A tryptophan on one of the target's helices lies beside a run of leucine and phenylalanine side chains, forming part of a largely hydrophobic site. The target is a STAS/SEC14 domain-containing protein from Maritimibacter, possibly a single domain of it, and the design is a 66-residue minibinder that meets it with two helices. All structures and binding effects described here are computed, not measured.

Target sequence: MIDTKLIGTTMTLTLDGVVEAQDVRATHEALETAFLGQSNLNLVVDMSDWTDMTEDAIHEDMALELKLLGKLGRIDRIALISDKNWIGAVANLFEPWLPGTEMCRFTTAARDEAQTWAMHKKDAA

Starting binder: NGAASWREYVKSVAREMVRRIKPIIADLQAQIDALDPGDTGERADLEQGKWIFEPALDQLQQYLKQ

Predicted structure:
């Protein structure tokens, strides 16, 4: 399951249990809708309660990520919340196509810090 | 012809991702092979990472056959 919540320009994706292909499709639809209302977004990907993905979900997610290439420049910050040893490899895989995006990894103990960081605007008041 | 140019760009990204995923899978396997027998939690975590990247690689390769 993936729950999506948009607060201002920050979308939080909360993964819970097993992620299926329909969850991935719904999440990408929510992202597309958010981009209709906002010029730029921040993302929080909370994997704290995530346990697995179906093979079909992995296939669908990769296919949909390729379709988002044209919008990657409209993502300002990505907070990844996970204790998984391999999450750094995920971040490194996408980094070449996110040169204007700040990406930061947080442990599951630091979920509140991750939210605050992703929502923080660089103001020169 | 922006549509054809965009399709070739997306294919070039997919090819580069394939090149990057293969060593990621190999590195995860090397980390698994280096674990002490008692590191069962870390082994399960690394095995899960490998299992995520393998179908992702397959999808990219299927995309490139189109």

Each mutant is compared with the parent, the best design so far. Swaps always refer to binder positions.

## Mutant 1: E16M

E16M is predicted to destabilize the complex. Glu16, on the binder's first helix, lies against the target's Trp97. Methionine might seem a natural partner for that ring, but the mutant cannot be placed reliably, so contacts offer no explanation.

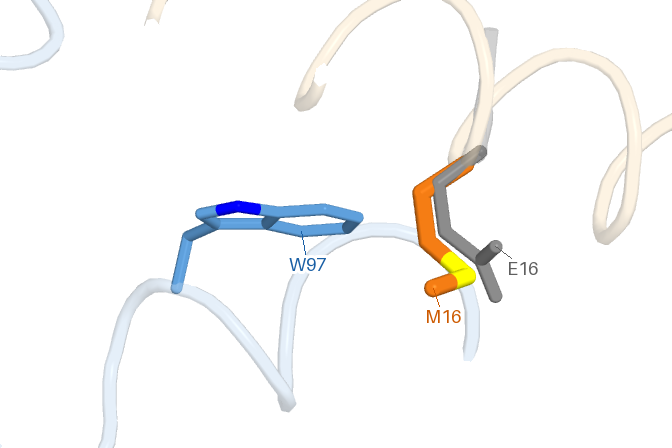
E16M near target Trp97, with the old side chain gray, the new one orange and target residues blue. The close-ups each come from a single predicted structure, whose polar contacts are dashed; the description keeps to bonds found in a majority of the models.

## Mutant 2: R20M/I21R/D45M

With R20M/I21R/D45M, the modelled interface deteriorates sharply, and the binder's position becomes uncertain. In the parent, Arg20 touches target Pro96, Ile21 touches Leu93, and second-helix Asp45 hydrogen-bonds to Asn85 and Trp86. Losing those bonds or putting a charge beside leucine could each be costly.

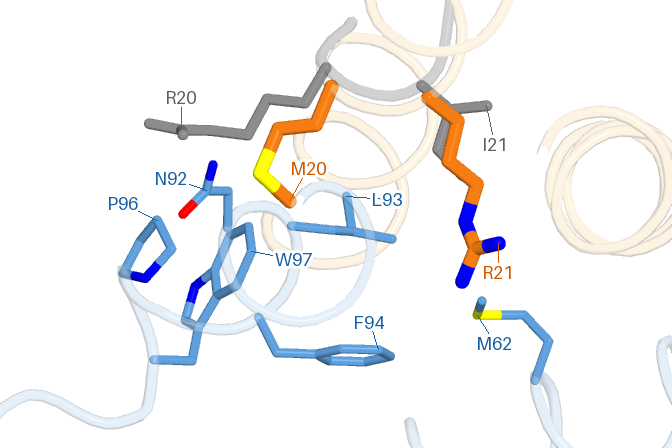
R20M and I21R laid onto the parent's pose, near target Leu93, Phe94, Pro96 and Trp97.

## Mutant 3: R20W/D45I/F53S

R20W/D45I/F53S is predicted to destabilize the complex severely. No dependable pose emerges. The swaps add bulk beside target Pro96, remove the binder's Asp45 carboxylate and strip away the ring that covers target Ala89 and Val90. Their effects cannot be separated.

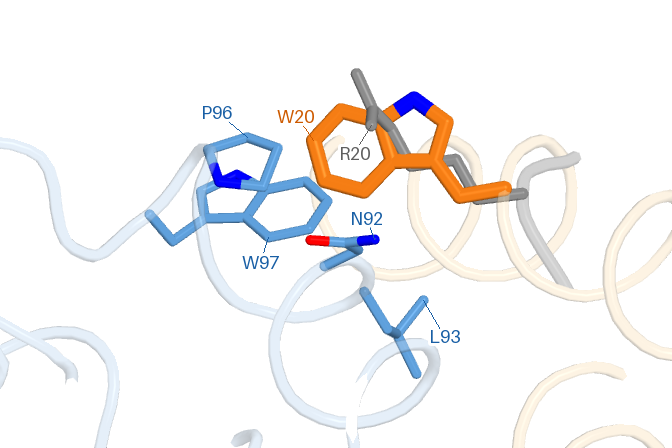
R20W laid onto the parent's pose, near target Asn92, Leu93, Pro96 and Trp97.

## Mutant 4: F53Y

The modelled interface deteriorates greatly with F53Y alone. One added hydroxyl leaves the binding mode unresolved. The binder's Phe53 rests on target Ala89 and Val90, a nonpolar patch that may offer neither room nor a partner for a polar group.

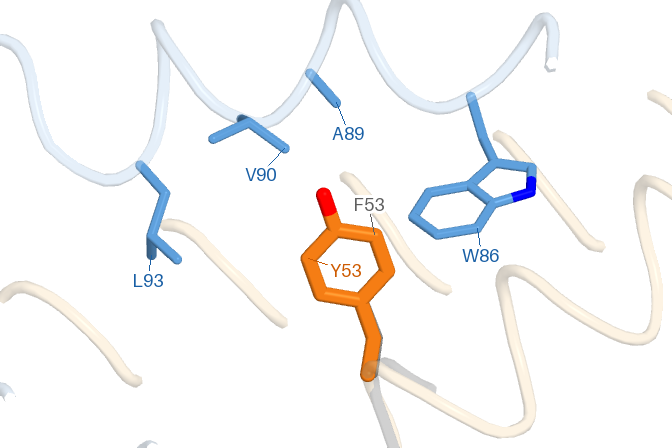
F53Y near target Trp86, Ala89, Val90 and Leu93.

## Mutant 5: V10P/I21P

V10P/I21P is predicted to be strongly destabilizing to the complex. Binder Val10 normally meets target Leu66 and Leu69, while Ile21 meets Leu93. The mutant has no trustworthy placement, plausibly because two prolines disrupt the backbone hydrogen bonds of the first helix.

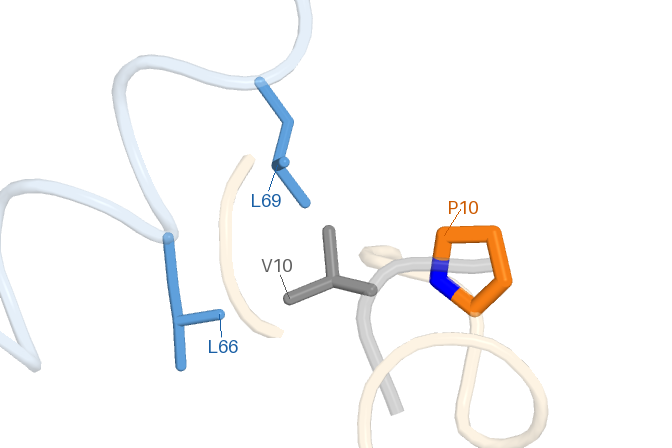
V10P laid onto the parent's pose, near target Leu66 and Leu69.

## Mutant 6: M17Y

Under M17Y, the modelled interface deteriorates. Tyrosine keeps the methionine's contacts with target Leu93, Phe94 and Trp97 and also reaches Leu66. Binder Arg20 gains Leu93, but Val10 loses Leu66. A rigid, polar-tipped ring may fit this hydrophobic cluster less comfortably than a flexible chain.

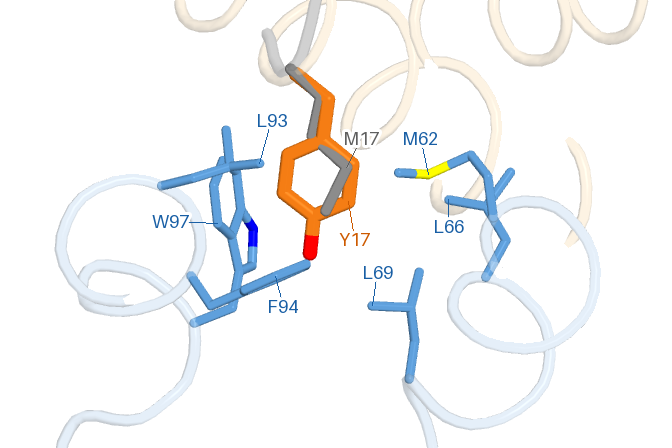
M17Y among target Met62, Leu66, Leu69, Leu93, Phe94 and Trp97.

## Mutant 7: F53N

F53N is predicted to destabilize the complex. Asparagine is smaller and more polar than the ring that covered target Ala89 and Val90, and its pose is uncertain. Together with the tyrosine result, this suggests that position 53 needs a nonpolar side chain.

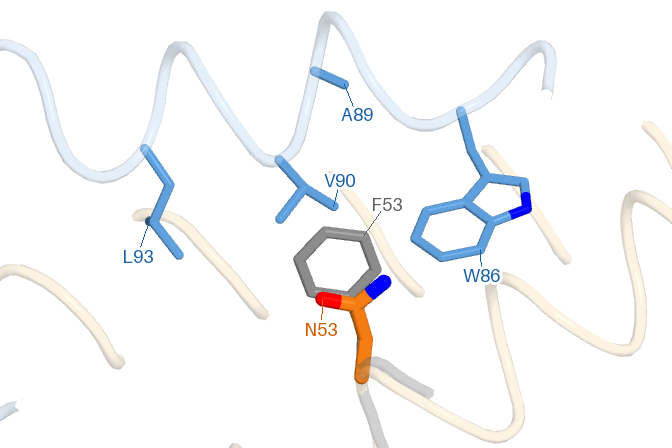
F53N near target Trp86, Ala89, Val90 and Leu93.

## Mutant 8: E16D

E16D leaves the modelled interface essentially unchanged. The shorter acid still touches target Trp97. Given the methionine result, charge or polarity may matter more here than length. The starting design remains the parent.

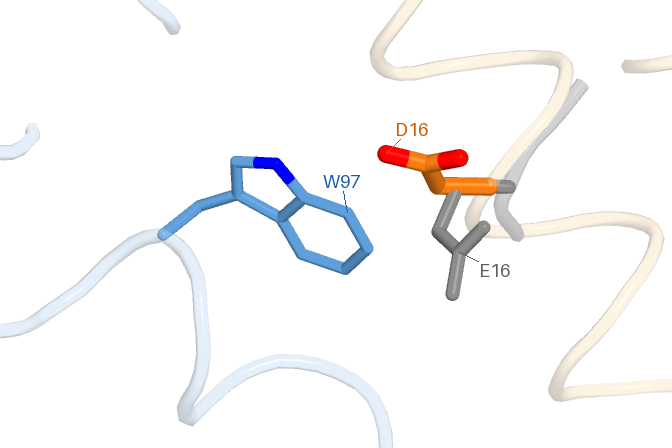
E16D beside target Trp97.

## Mutant 9: P55Q

With P55Q, the modelled interface improves greatly. Like the proline, the binder's Gln55 lies against target Glu55 and Ile58, and its backbone now hydrogen-bonds to target His59. Binder Gln48 also gains a hydrogen bond to Asp52. Removing a proline probably lets the second helix settle into a better geometry. This mutant becomes the parent.

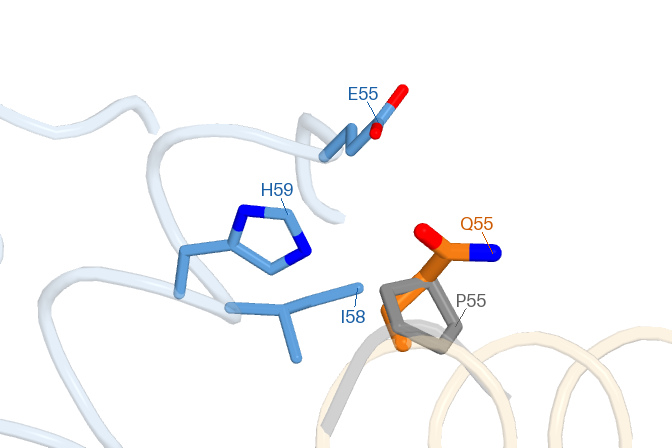
P55Q near target Glu55, Ile58 and His59.

## Mutant 10: Y63F

Y63F has no clear effect on the predicted stability of the complex. Either ring leans on target Leu66, so the hydroxyl appears dispensable. The parent keeps Tyr63.

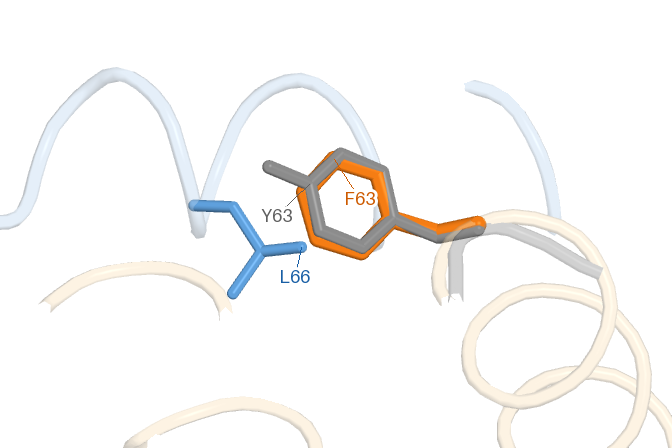
Y63F beside target Leu66.

## Mutant 11: W6R/Q31K/Q59Y

W6R/Q31K/Q59Y is predicted to stabilize the complex, and all three swaps carry forward. On the first helix, Arg6 trades the tryptophan's contacts with target Leu69 and Gly70 for a hydrogen bond to the Lys67 backbone. Position 31 stays off the interface.

The binder's Tyr59 retains target His59 and Met62 and extends to Ala63. Binder Ala56 gains Met62, while Val10 loses Leu69 and Leu60 loses Leu66. Either the new bond or the broader ring could account for the gain.

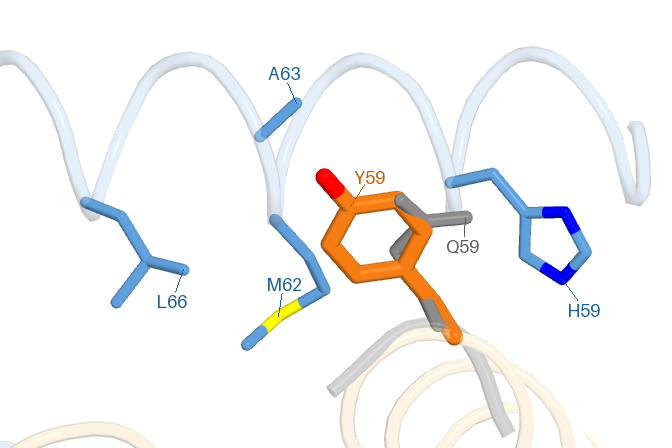
Q59Y near target His59, Met62, Ala63 and Leu66.

## Mutant 12: R20K

The modelled interface holds steady with R20K. Lysine keeps target Pro96, adds Leu93 and Trp97, and hydrogen-bonds to the Asn92 backbone. Meanwhile binder Asp45 loses a hydrogen bond to Asn85, which may offset these additions. Arg20 stays.

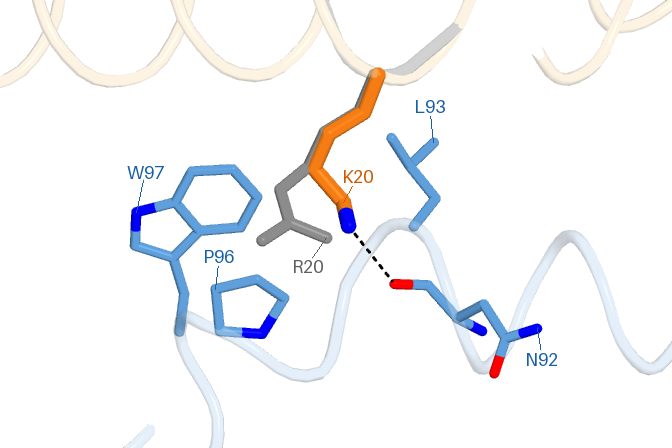
R20K near target Asn92, Leu93, Pro96 and Trp97.

## Mutant 13: I24F/G49A

I24F/G49A improves the modelled interface and becomes the parent. Binder Phe24 spans target Ala89 and Leu93, where isoleucine reached only Ala89. Ala49 sits against target Trp86, which glycine only grazed, and alanine also favors a helix. Both swaps plausibly fill space, though neither is tested alone.

Binder Arg6 adds hydrogen bonds to the backbones of Leu66 and Leu69, despite nearing the like-charged Lys71. Binder Glu16 loses Trp97, Ile21 loses Leu93, and Asp45 loses its bond to the Asn85 backbone.

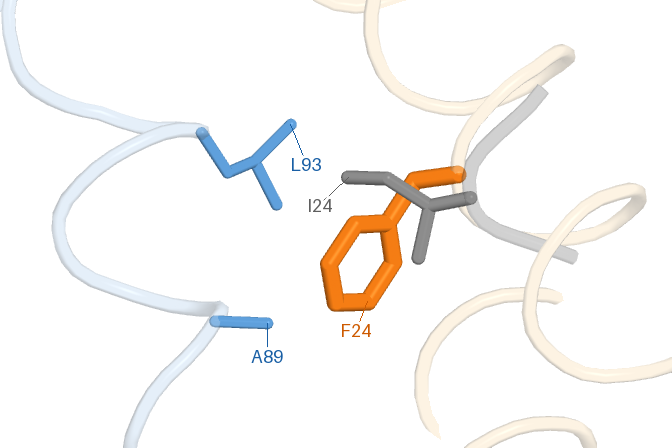
I24F beside target Ala89 and Leu93.

## Mutant 14: V10F/R20I/F24V

V10F/R20I/F24V is predicted to destabilize the complex heavily. Binder Phe10 adds target Lys67 to its Leu66 contact, Ile20 moves from Pro96 to Phe94 and Trp97, and Val24 exchanges Ala89 for Val90 while keeping Leu93. Binder Met17 now reaches Met62, and Asp27 reaches Leu93. The first helix appears to have shifted, and Arg6 loses its hydrogen bonds to the target backbone.

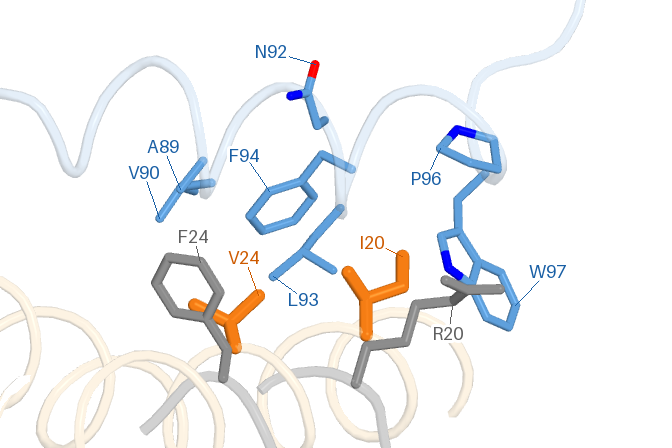
F24V and R20I near target Ala89, Val90, Leu93, Phe94, Pro96 and Trp97.

## Mutant 15: R6K/L60K

The modelled interface deteriorates with R6K/L60K. Binder Lys6 finds no lasting partner, whereas arginine's branched guanidinium could bridge the backbones of target Leu66, Lys67 and Leu69. Binder Lys60 forms a salt bridge with Glu65 but gives up the leucine's contacts with Met62 and Leu66.

Among other shifts, binder Met17 loses Phe94 and Asp45 loses its backbone bond to Trp86. The new charge pair apparently cannot make up for these losses.

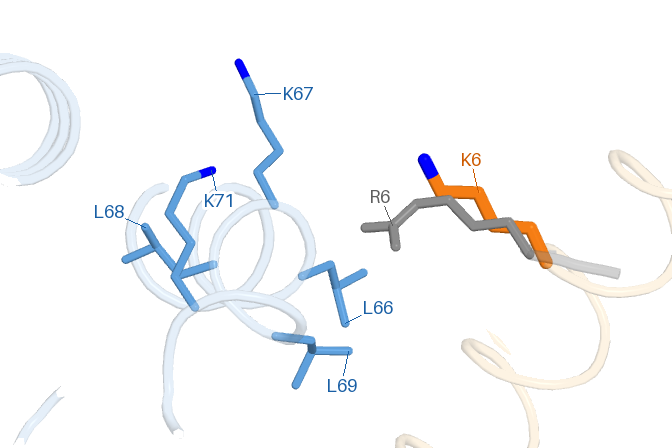
R6K near target Leu66, Lys67, Leu68, Leu69 and Lys71.

## Mutant 16: A4E/R19K/F24I

A4E/R19K/F24I is predicted to destabilize the complex. Binder positions 4 and 19 have no persistent target contact before or after, and Ile24 touches Ala89 and Leu93 just as phenylalanine did, so the swapped residues' contacts explain little. Binder Glu16 and Arg20 gain Trp97 and Met17 gains Leu66, but Arg6 again loses its bonds to the target backbone. The smaller side chain at 24 may let the helix shift.

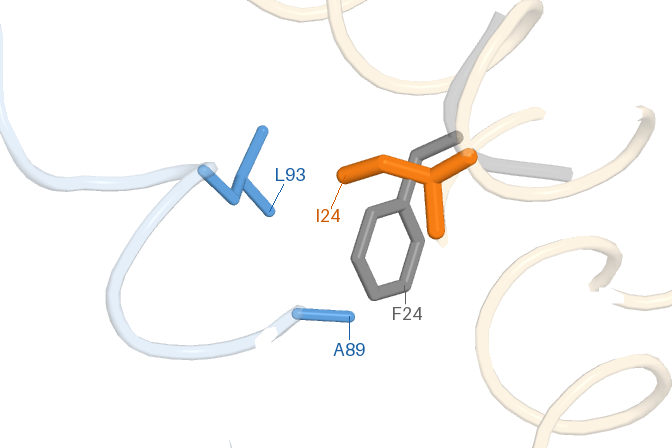
F24I beside target Ala89 and Leu93.

## What the target wants

The best design overall is mutant 13, which carries W6R/I24F/Q31K/G49A/P55Q/Q59Y. Its modelled interface is confidently placed and greatly improved over the start.

Final binder: NGAASRREYVKSVAREMVRRIKPFIADLQAKIDALDPGDTGERADLEQAKWIFEQALDYLQQYLKQ

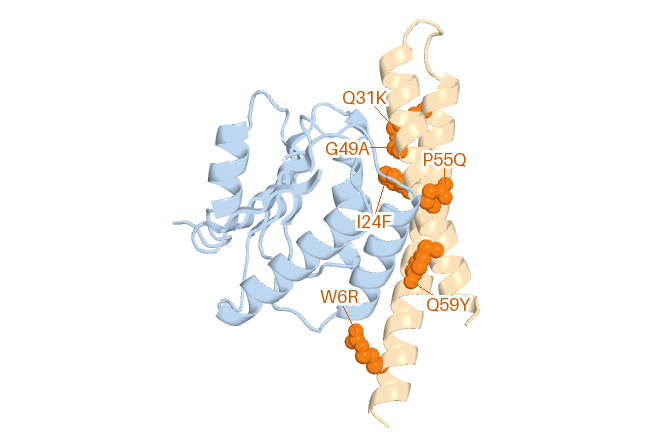
The final complex, with the target pale blue, the binder pale orange and side chains that differ from the start as orange spheres.

On the binder's first helix, the predictions favor hydrophobic coverage of target Leu66, Leu69, Phe94 and Trp97 by Tyr9, Val10, Val13 and a flexible Met17. They also favor an acid at 16 and a long basic residue at 20. Arginine at 6, bonded to the target backbone, and phenylalanine at 24, over Ala89 and Leu93, are supported as well, though only by combined swaps.

On the second helix, the clearest predicted preferences are glutamine over proline at 55 and phenylalanine at 53, which finally contacts target Trp86, Leu93 and Phe94. Binder Ala49, Trp51, Ile52, Ala56, Tyr59, Leu60 and an aromatic at 63 extend the coverage across target Trp86, Ile58, Met62 and Leu66. Polar anchors complete the modelled interface: binder Glu42 bonds to Asn85, Asp45 pairs with Lys84, and Gln48 bonds to Thr51 and Asp52.

The predictions argue against prolines in the contacting helices, polar groups at 53, methionine at 16 and tyrosine at 17. Less directly, they discourage replacing Asp45, shrinking Phe24, or accepting new contacts at the expense of the hydrogen bonds made by Arg6.